The target is a cytochrome c domain-containing protein: MKIFAVSRMAGMLLLGAAGACWAGEPDSQLLEKGKVLFTTEAVPACAICHALKDAGAVGEIGPDLDELKPDAERIKKVLHEGMGAMPSFADTLDEEAMDAIAAYVVHATGGGQ

The starting antibody Fv, numbered sequentially along each chain, is: VH: QVQLQESGPGLVKPSETLSLTCTVSGFSLSSYFVHWVRQAPGKGLEWLGVIISEDQTYYNTPFTSRLTISVDTSKNQFSLKLSSVTAADTAVYYCARSKHNYFDHWGQGTLVTVSS VL: EIVLTQSPDFQSVTPKEKVTITCRASQSVEGFLHWYQQKPDQSPKLLIKHANQLASGIPSRFSGSGSGTDFTLTINSLEAEDAATYYCQQLAYFPYTFGQGTKLEIK

Backbone model:
């Protein structure tokens, strides 16, 4: 009795479905990390200064990112160096974080055309 | 509803300190920056500076030793002080709000004349 | 410091004509270049934001183009009320700077 139920459930769940789900989606994890950094975890949060509809961000200090549609190279340059009133994030964000923010903003705006 | 209004003395003596106030209404001071700009009679526009936070102020290069910009959030007021003025500091002084990194609203300006 | 050089400094124009004003930056300002109109004894008014976006309430005869270092303001069919001084401005890098201005007069 115990053998039939355990063999079917354990074999199917442990090997197939869980491994495939976790292994397949590095873009999705990167975009989610970027969105969280954009809205809350960057200091200051990007959403305080920038408008971006996908994030529900309504900041009016800096450029509206849906209008600007920046590419990833431009976003990362500005995150590293700052620009005018926008601070540099070089001391507070690592390259993975900057890649995540850039990927998210490009995805959300359709930038990089 | 967005309003910016400059005020202060219209006449200042040479070597003294020019002191102006910009009173704002219709927007949150935490959501926008206010800049100072001047225009000498018959001349172009000259950006003077901006206050980003109580600890961060940026001034145009010629003014770094003479200019102080400050904010009083309880009064919705920005202040400009320019020390050691000369006749070259005679100008209309504006405050302007920036939105999305452009100036969308300007005060009406106030003329300050530096004369004995 | 980024120097913005406008051309021409002054132009006398006939109504209905097309007017072109240029602004050249000493280094790239990306797309953070704006145009303002100032009539005598008035405050400046925003015309064009981010090189090519028409500001709210501005007539469609105004347009802007360019990126990087070379920018153009165009008035497609000049009206009498367009007699004013026009300024470009960059807000890419501190210190923020204006062009020297272009004065348009009606013939």
């Amino acid at each position: 009795m115990k053998i039939f139920a355990v063999s079917r459930m354990a074999g199917m769940l442990l090997l197939g479905a869980a491994g495939a789900c976790w292994a397949g989606e590095p873009d999705s994890q990167l975009l989610e990390k970027g969105k969280v950094l954009f809205t809350t975890e960057a200091v200051p949060a990007c959403a305080i200064c920038h408008a971006l509809k996908d994030a529900g961000a309504v900041g009016e200090i800096g450029p509206d990112l849906d209008e600007l549609k920046p590419d990833a190279e431009r976003i990362k340059k500005v995150l590293h160096e700052g620009m005018g009133a926008m601070p540099s994030f070089a001391d507070t964000l690592d390259e993975e974080a900057m890649d995540a923010i850039a990927a998210y903003v490009v995805h959300a705006t359709g930038g990089g055309q | 509803q967005v309003q910016l209004q400059e005020s202060g003395p219209g006449l200042v003596k040479p070597s003294e300190t020019l002191s102006l106030t910009c009173t704002v209404s219709g927007f949150s001071l935490s959501s926008y920056f206010v800049h100072w700009v001047r225009q000498a009679p018959g001349k172009g526009l000259e950006w003077l500076g901006v206050i980003i936070s109580e600890d961060q102020t940026y001034y145009n290069t010629p003014f770094t030793s003479r200019l102080t910009i400050s904010v009083d959030t309880s009064k919705n007021q920005f202040s400009l002080k320019l020390s050691s003025v000369t006749a070259a500091d005679t100008a209309v002084y504006y405050c302007a709000r920036s939105k999305h990194n452009y100036f969308d609203h300007w005060g009406q300006g106030t003329l300050v004349t530096v004369s004995s | 410091e980024i120097v913005l050089t406008q051309s021409p400094d002054f132009q006398s124009v006939t109504p209905k004509e097309k007017v072109t004003i240029t602004c050249r930056a000493s280094q790239s300002v990306e797309g953070f270049l704006h145009w303002y109109q100032q009539k005598p004894d008035q405050s400046p008014k925003l015309l064009i934001k981010h090189a090519n976006q028409l500001a709210s309430g501005i007539p469609s005869r105004f347009s802007g183009s360019g990126s990087g270092t070379d920018f153009t303001l165009t008035i497609n069919s000049l009206e009498a009320e367009d007699a004013a001084t026009y300024y470009c401005q960059q807000l890419a890098y501190f210190p923020y700077t204006f062009g020297q201005g272009t004065k348009l007069e009606i013939k």

All structures and binding outcomes here are predictions from a modelled interface, not measurements.

The first round combines VH Y32S with VL F32Y. VH Tyr32, in CDR-H1, lies against target Glu60 and hydrogen-bonds to it, while VL Phe32, in CDR-L1, rests on target Pro63, Leu68 and Met83. The modelled interface deteriorates, and the starting design remains the template, the best design so far. The variant has no reliable pose. Serine may be too short to reach Glu60, but the two effects cannot be separated.

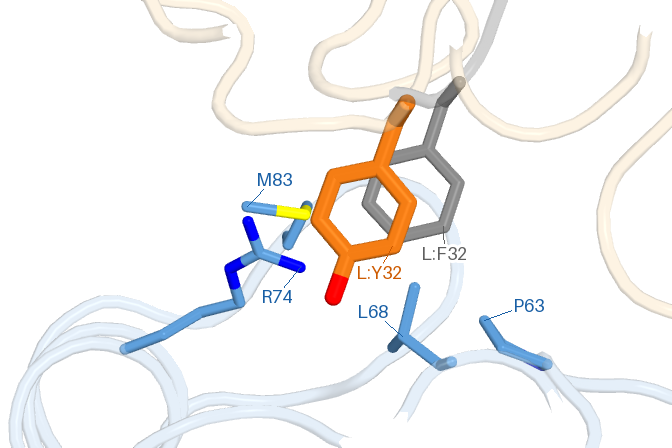
VL F32Y is shown with target Pro63, Leu68, Arg74 and Met83, with the old side chain gray, the new one orange and target residues blue. In every panel, a dashed line is a polar contact in that particular model; the text goes by what most predictions agree on, which may be fewer bonds.

Round 2 tries VL L91Y in CDR-L3, where the leucine has no consistent contact with the target. The modelled interface deteriorates sharply, leaving the binding mode uncertain. No lost leucine contact explains this; the larger ring may disturb the loop in this template.

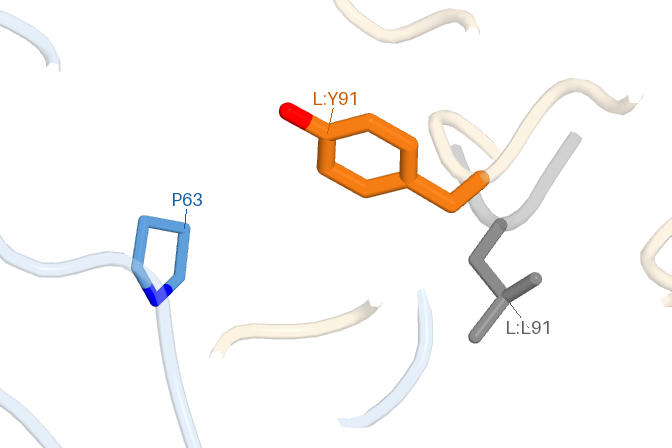
VL L91Y is shown near target Pro63.

In round 3, VL E30D shortens a CDR-L1 glutamate that forms a salt bridge with target Arg74. The modelled interface is essentially unchanged, so the template stays. Aspartate only grazes target Arg74 and Met83, which suggests that this salt bridge is dispensable.

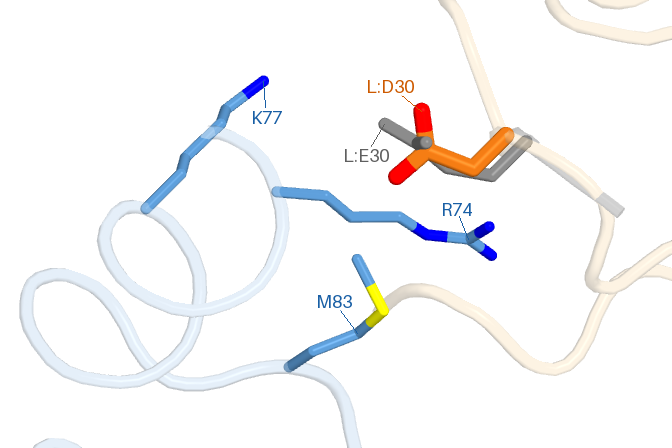
VL E30D appears with target Arg74, Lys77 and Met83.

Round 4 makes VL F32N/A92K, replacing the ring on target Pro63, Leu68 and Met83 and a CDR-L3 alanine whose backbone hydrogen-bonds to that of target Gly84. A large deterioration of the modelled interface follows, with no dependable pose. Asparagine may cover the hydrophobic patch poorly, lysine may crowd the close backbone approach, or both.

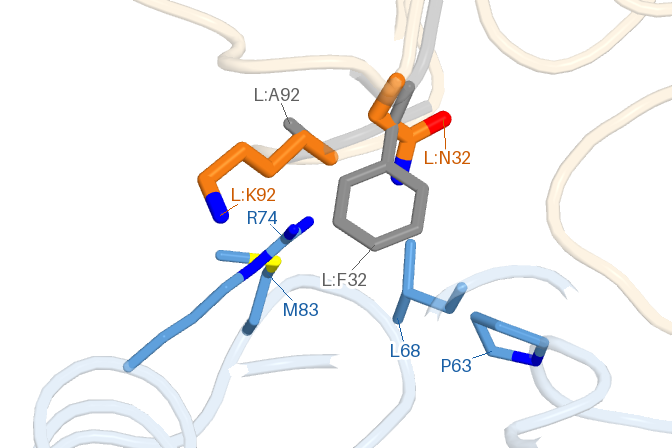
VL F32N/A92K is overlaid on the template's pose beside target Pro63, Leu68, Arg74 and Met83.

VL Y96T, in round 5, alters a CDR-L3 tyrosine that sits against target Gly84 and hydrogen-bonds to the backbone of Ala85. The modelled interface deteriorates severely, and the antibody cannot be placed with confidence. Threonine keeps a hydroxyl but probably lacks the reach and flat surface of the ring.

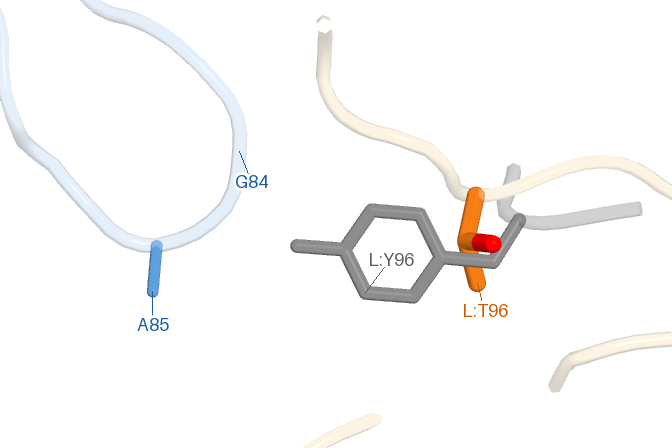
VL Y96T is drawn with target Gly84 and Ala85.

Round 6 pairs VH K99G with VL E30V. VH Lys99, in CDR-H3, lies along target Glu60 and forms a salt bridge with it, while VL Glu30 pairs with target Arg74. Here the modelled interface deteriorates greatly, and no clear pose emerges. Neither replacement can form a salt bridge. Round 3 makes the lysine the likelier loss, although valine is not tested alone.

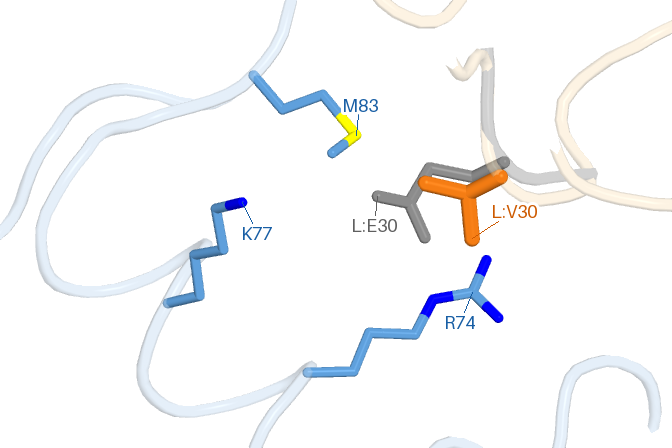
VL E30V is shown beside target Arg74, Lys77 and Met83.

Round 7 introduces VL F94W/Y96M in CDR-L3. VL Phe94 covers target Gly84 and Ala85, the same residues that VL Tyr96 engages. The result is a steep deterioration of the modelled interface, with no trustworthy geometry. Either the bulk of tryptophan or the missing tyrosine could spoil the fit against these small residues.

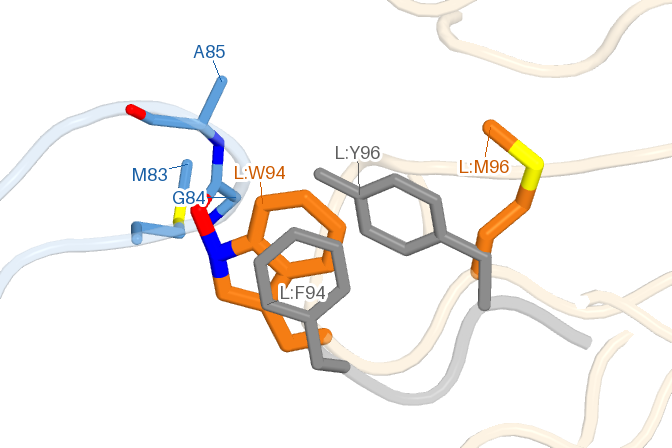
VL F94W/Y96M appears with target Met83, Gly84 and Ala85.

In round 8, VL Y96L puts leucine in place of the tyrosine on target Gly84 and Ala85. The modelled interface again deteriorates heavily, and the pose is unresolved. Taken with threonine and methionine, this suggests that neither a short polar side chain nor a nonaromatic hydrophobic one can stand in for tyrosine.

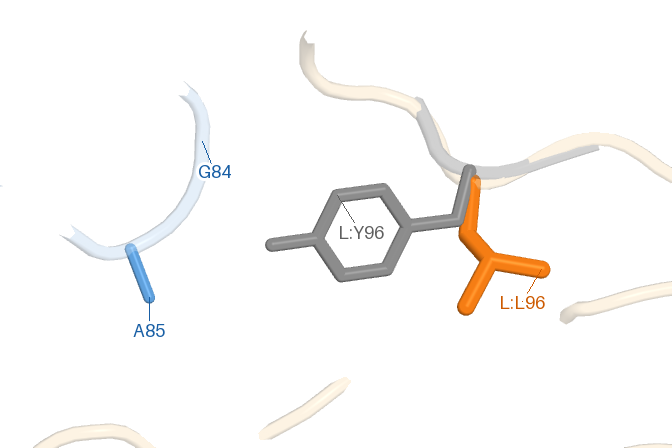
VL Y96L is overlaid on the template's pose with target Gly84 and Ala85.

Round 9 combines VH Y32H, at the tyrosine hydrogen-bonded to target Glu60, with VL E30D, at the glutamate paired with target Arg74. The modelled interface improves, and this variant becomes the template. Histidine preserves both the packing and the hydrogen bond with Glu60, while aspartate only brushes target Arg74 and Met83. Elsewhere, VL Ala92 gains contact with Met83, and VH His100 loses a backbone hydrogen bond to target Ile61. Since E30D alone is neutral, histidine probably drives the gain, alone or with the aspartate. Its compact polar ring may suit the carboxylate better, though the contacts show no clear difference.

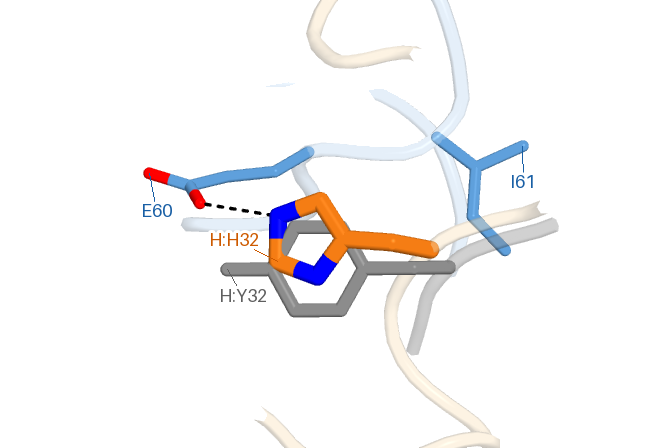
VH Y32H is drawn with target Glu60 and Ile61.

Round 10 makes VL Q53L/A92G. VL Gln53, in CDR-L2, scarcely reaches target Glu67, while VL Ala92 touches target Met83 and bonds to the Gly84 backbone. With this pair the modelled interface improves, and both substitutions enter the template. Leucine lies against Glu67, and glycine keeps the backbone bond while giving up the Met83 contact. VL Lys49 and His50 now meet target Glu67 and Leu68 respectively, and VL Asp30 gains a backbone hydrogen bond with target Arg74. VL may be settling closer to the target, but neither substitution can be credited alone.

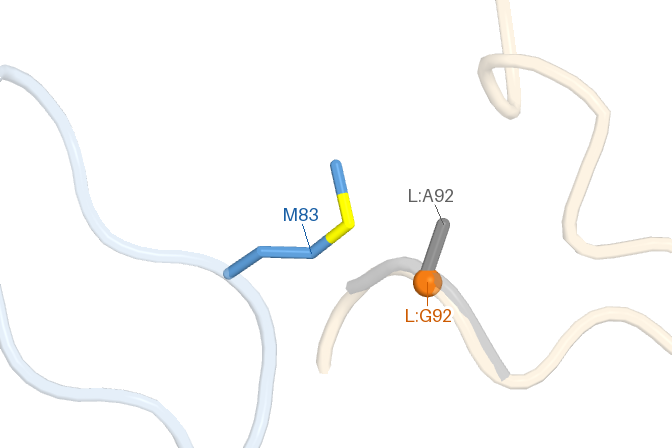
VL A92G is shown next to target Met83.

Round 11 applies VL L91Y to this template, where the leucine still lacks a stable target contact. The modelled interface holds about level, and the substitution is not kept. Tyrosine skims target Met83, while the backbone hydrogen bonds from VL Asp30 to target Arg74 and VL Gly92 to target Gly84 disappear. The contrast with round 2 may reflect extra room or flexibility from the neighbouring glycine.

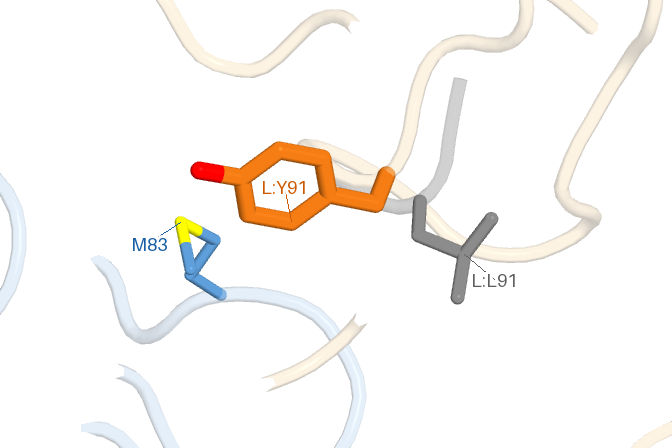
VL L91Y appears beside target Met83.

VH K99Y/Y102M, in round 12, changes the CDR-H3 lysine paired with target Glu60 and a tyrosine in marginal contact with target Glu67. The modelled interface deteriorates, so the template stands. VH Tyr99 still lies against Glu60 but offers no salt bridge, and VH Met102 remains peripheral. VH Asn101 gains a backbone hydrogen bond with target Ile61. The missing charge is a plausible cause, consistent with round 6, although neither round isolates it.

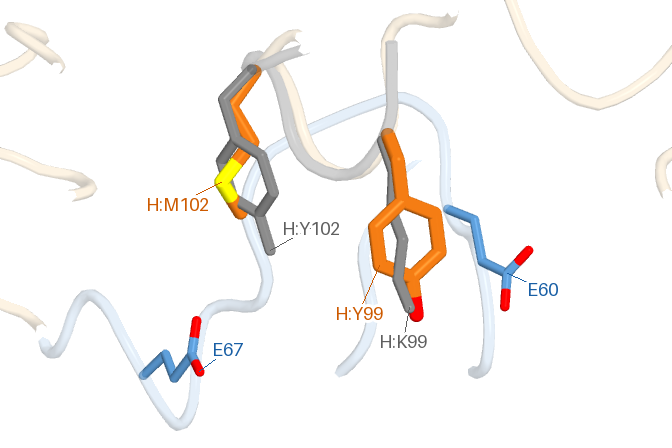
VH K99Y/Y102M is drawn with target Glu60 and Glu67.

Round 13 joins VH H100K to VL D30N. VH His100, in CDR-H3, contacts target Glu60, Pro63 and Asp64 and hydrogen-bonds to the backbones of Glu60, Gly62 and Asp64. In this template, VL Asp30 has a salt bridge with target Lys77, a contact with Met83 and the backbone bond with Arg74. Little changes in the quality of the modelled interface, and neither substitution is adopted. Lysine keeps the Glu60 contacts and forms a salt bridge with Asp64, but loses Pro63 and the other backbone bonds. Asparagine retains only the Arg74 bond. The new charge pair may offset these losses.

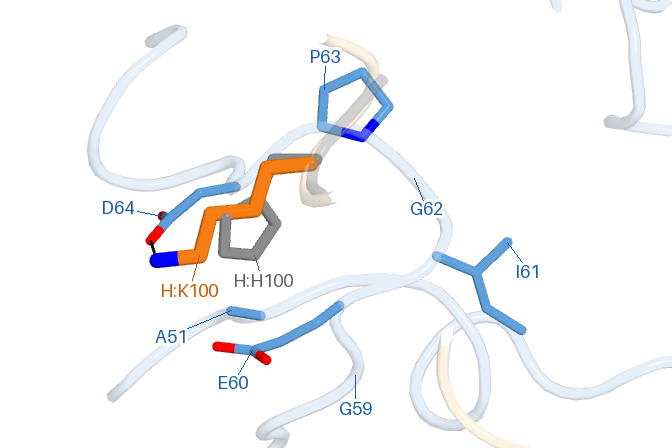
VH H100K is shown among target Ala51, Gly59, Glu60, Ile61, Gly62, Pro63 and Asp64.

Round 14 tests VH F33K with VL G92A. VH Phe33, in CDR-H1, rests on target Ile61 and Ala85, and VL Gly92 bonds to the backbone of target Gly84. The modelled interface deteriorates drastically, with no convincing pose. Earlier templates accommodate VL Ala92, so suspicion falls mainly on placing a charged lysine against a hydrophobic surface.

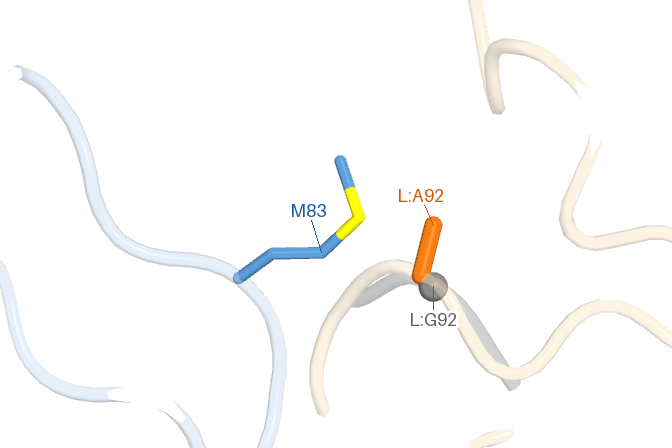
VL G92A is drawn near target Met83.

In round 15, VH S31N replaces a CDR-H1 serine that only lightly touches target Glu60 and Ile61. The modelled interface improves, making this variant the template. Asparagine fits against target Gly59 and Glu60 and hydrogen-bonds to the Glu60 backbone. Its longer amide side chain appears to span a gap that serine cannot.

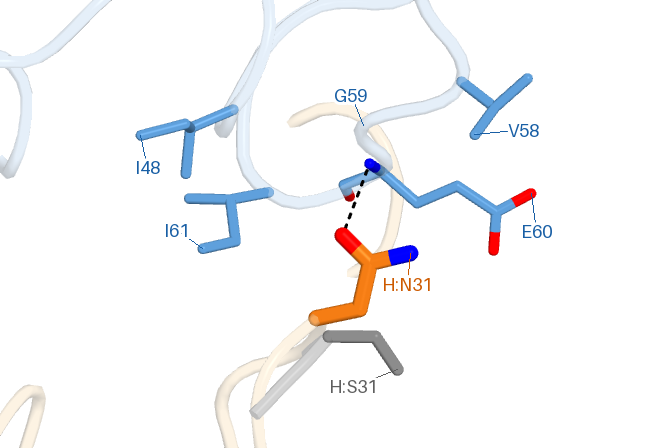
VH S31N appears with target Ile48, Val58, Gly59, Glu60 and Ile61.

Round 16, VL F32Y/F94Y, adds a hydroxyl to each ring. VL Phe32 now rests on target Leu68, Arg74 and Met83, and VL Phe94 on target Gly84 and Ala85. The modelled interface is about as good as before, and the template is retained. VL Tyr32 gains a hydrogen bond to Arg74 but leaves Leu68, while VL Tyr94 loses Ala85. The polar gain seems to balance the lost packing, and this tolerance hints that VH Y32S is the costlier substitution in round 1.

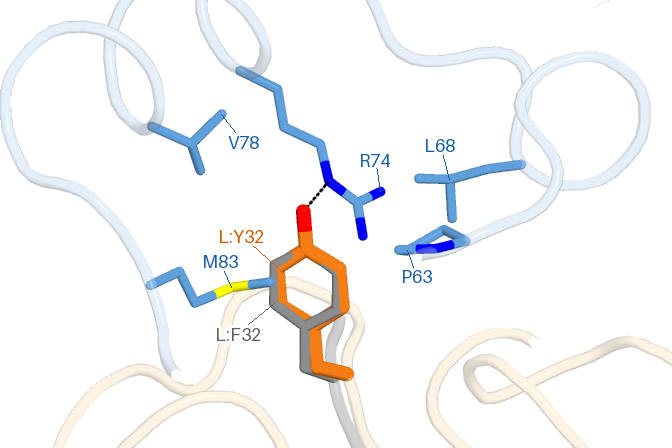
VL F32Y is shown with target Pro63, Leu68, Arg74, Val78 and Met83.

The best design comes from round 15 and carries VH S31N/Y32H and VL E30D/Q53L/A92G. Its modelled interface is confidently placed and greatly improved over the start.

Its sequence is: VH: QVQLQESGPGLVKPSETLSLTCTVSGFSLSNHFVHWVRQAPGKGLEWLGVIISEDQTYYNTPFTSRLTISVDTSKNQFSLKLSSVTAADTAVYYCARSKHNYFDHWGQGTLVTVSS VL: EIVLTQSPDFQSVTPKEKVTITCRASQSVDGFLHWYQQKPDQSPKLLIKHANLLASGIPSRFSGSGSGTDFTLTINSLEAEDAATYYCQQLGYFPYTFGQGTKLEIK

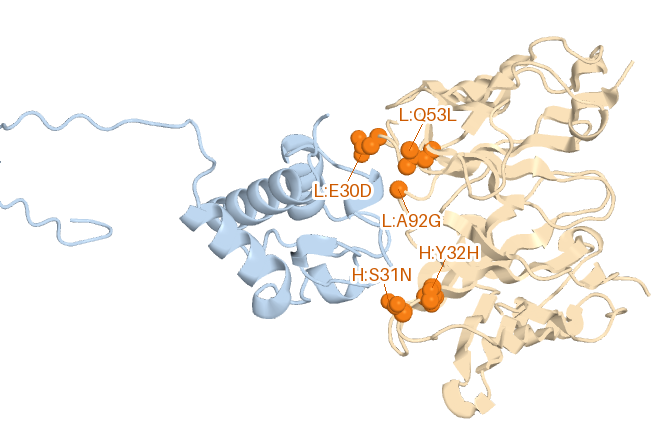
The whole final complex shows the target in pale blue, the binder in pale orange and the side chains that differ from the start as orange spheres.

The predictions favor a binder that surrounds target Glu60 and its loop with polar partners: an amide at VH 31, histidine at VH 32, a positive charge at VH 99, and histidine or possibly lysine at VH 100. They also favor aromatic rings at VH 33, against target Ile61 and Ala85, and at VL 32, 94 and 96, along target Met83 to Ala85. Tyrosine at VL 96 has the most direct support, even though only its Gly84 contact persists in the final model.

A small residue at VL 92 suits the backbone pairing with target Gly84, while VL Leu53 and a salt bridge from framework VL Lys49 engage target Glu67 on its helix. VL Asp30 pairs with target Lys77, but this position appears more forgiving. The predictions argue against trading the central rings for nonaromatic side chains, removing the charge at VH 99, or enlarging VL 91 in the original CDR-L3.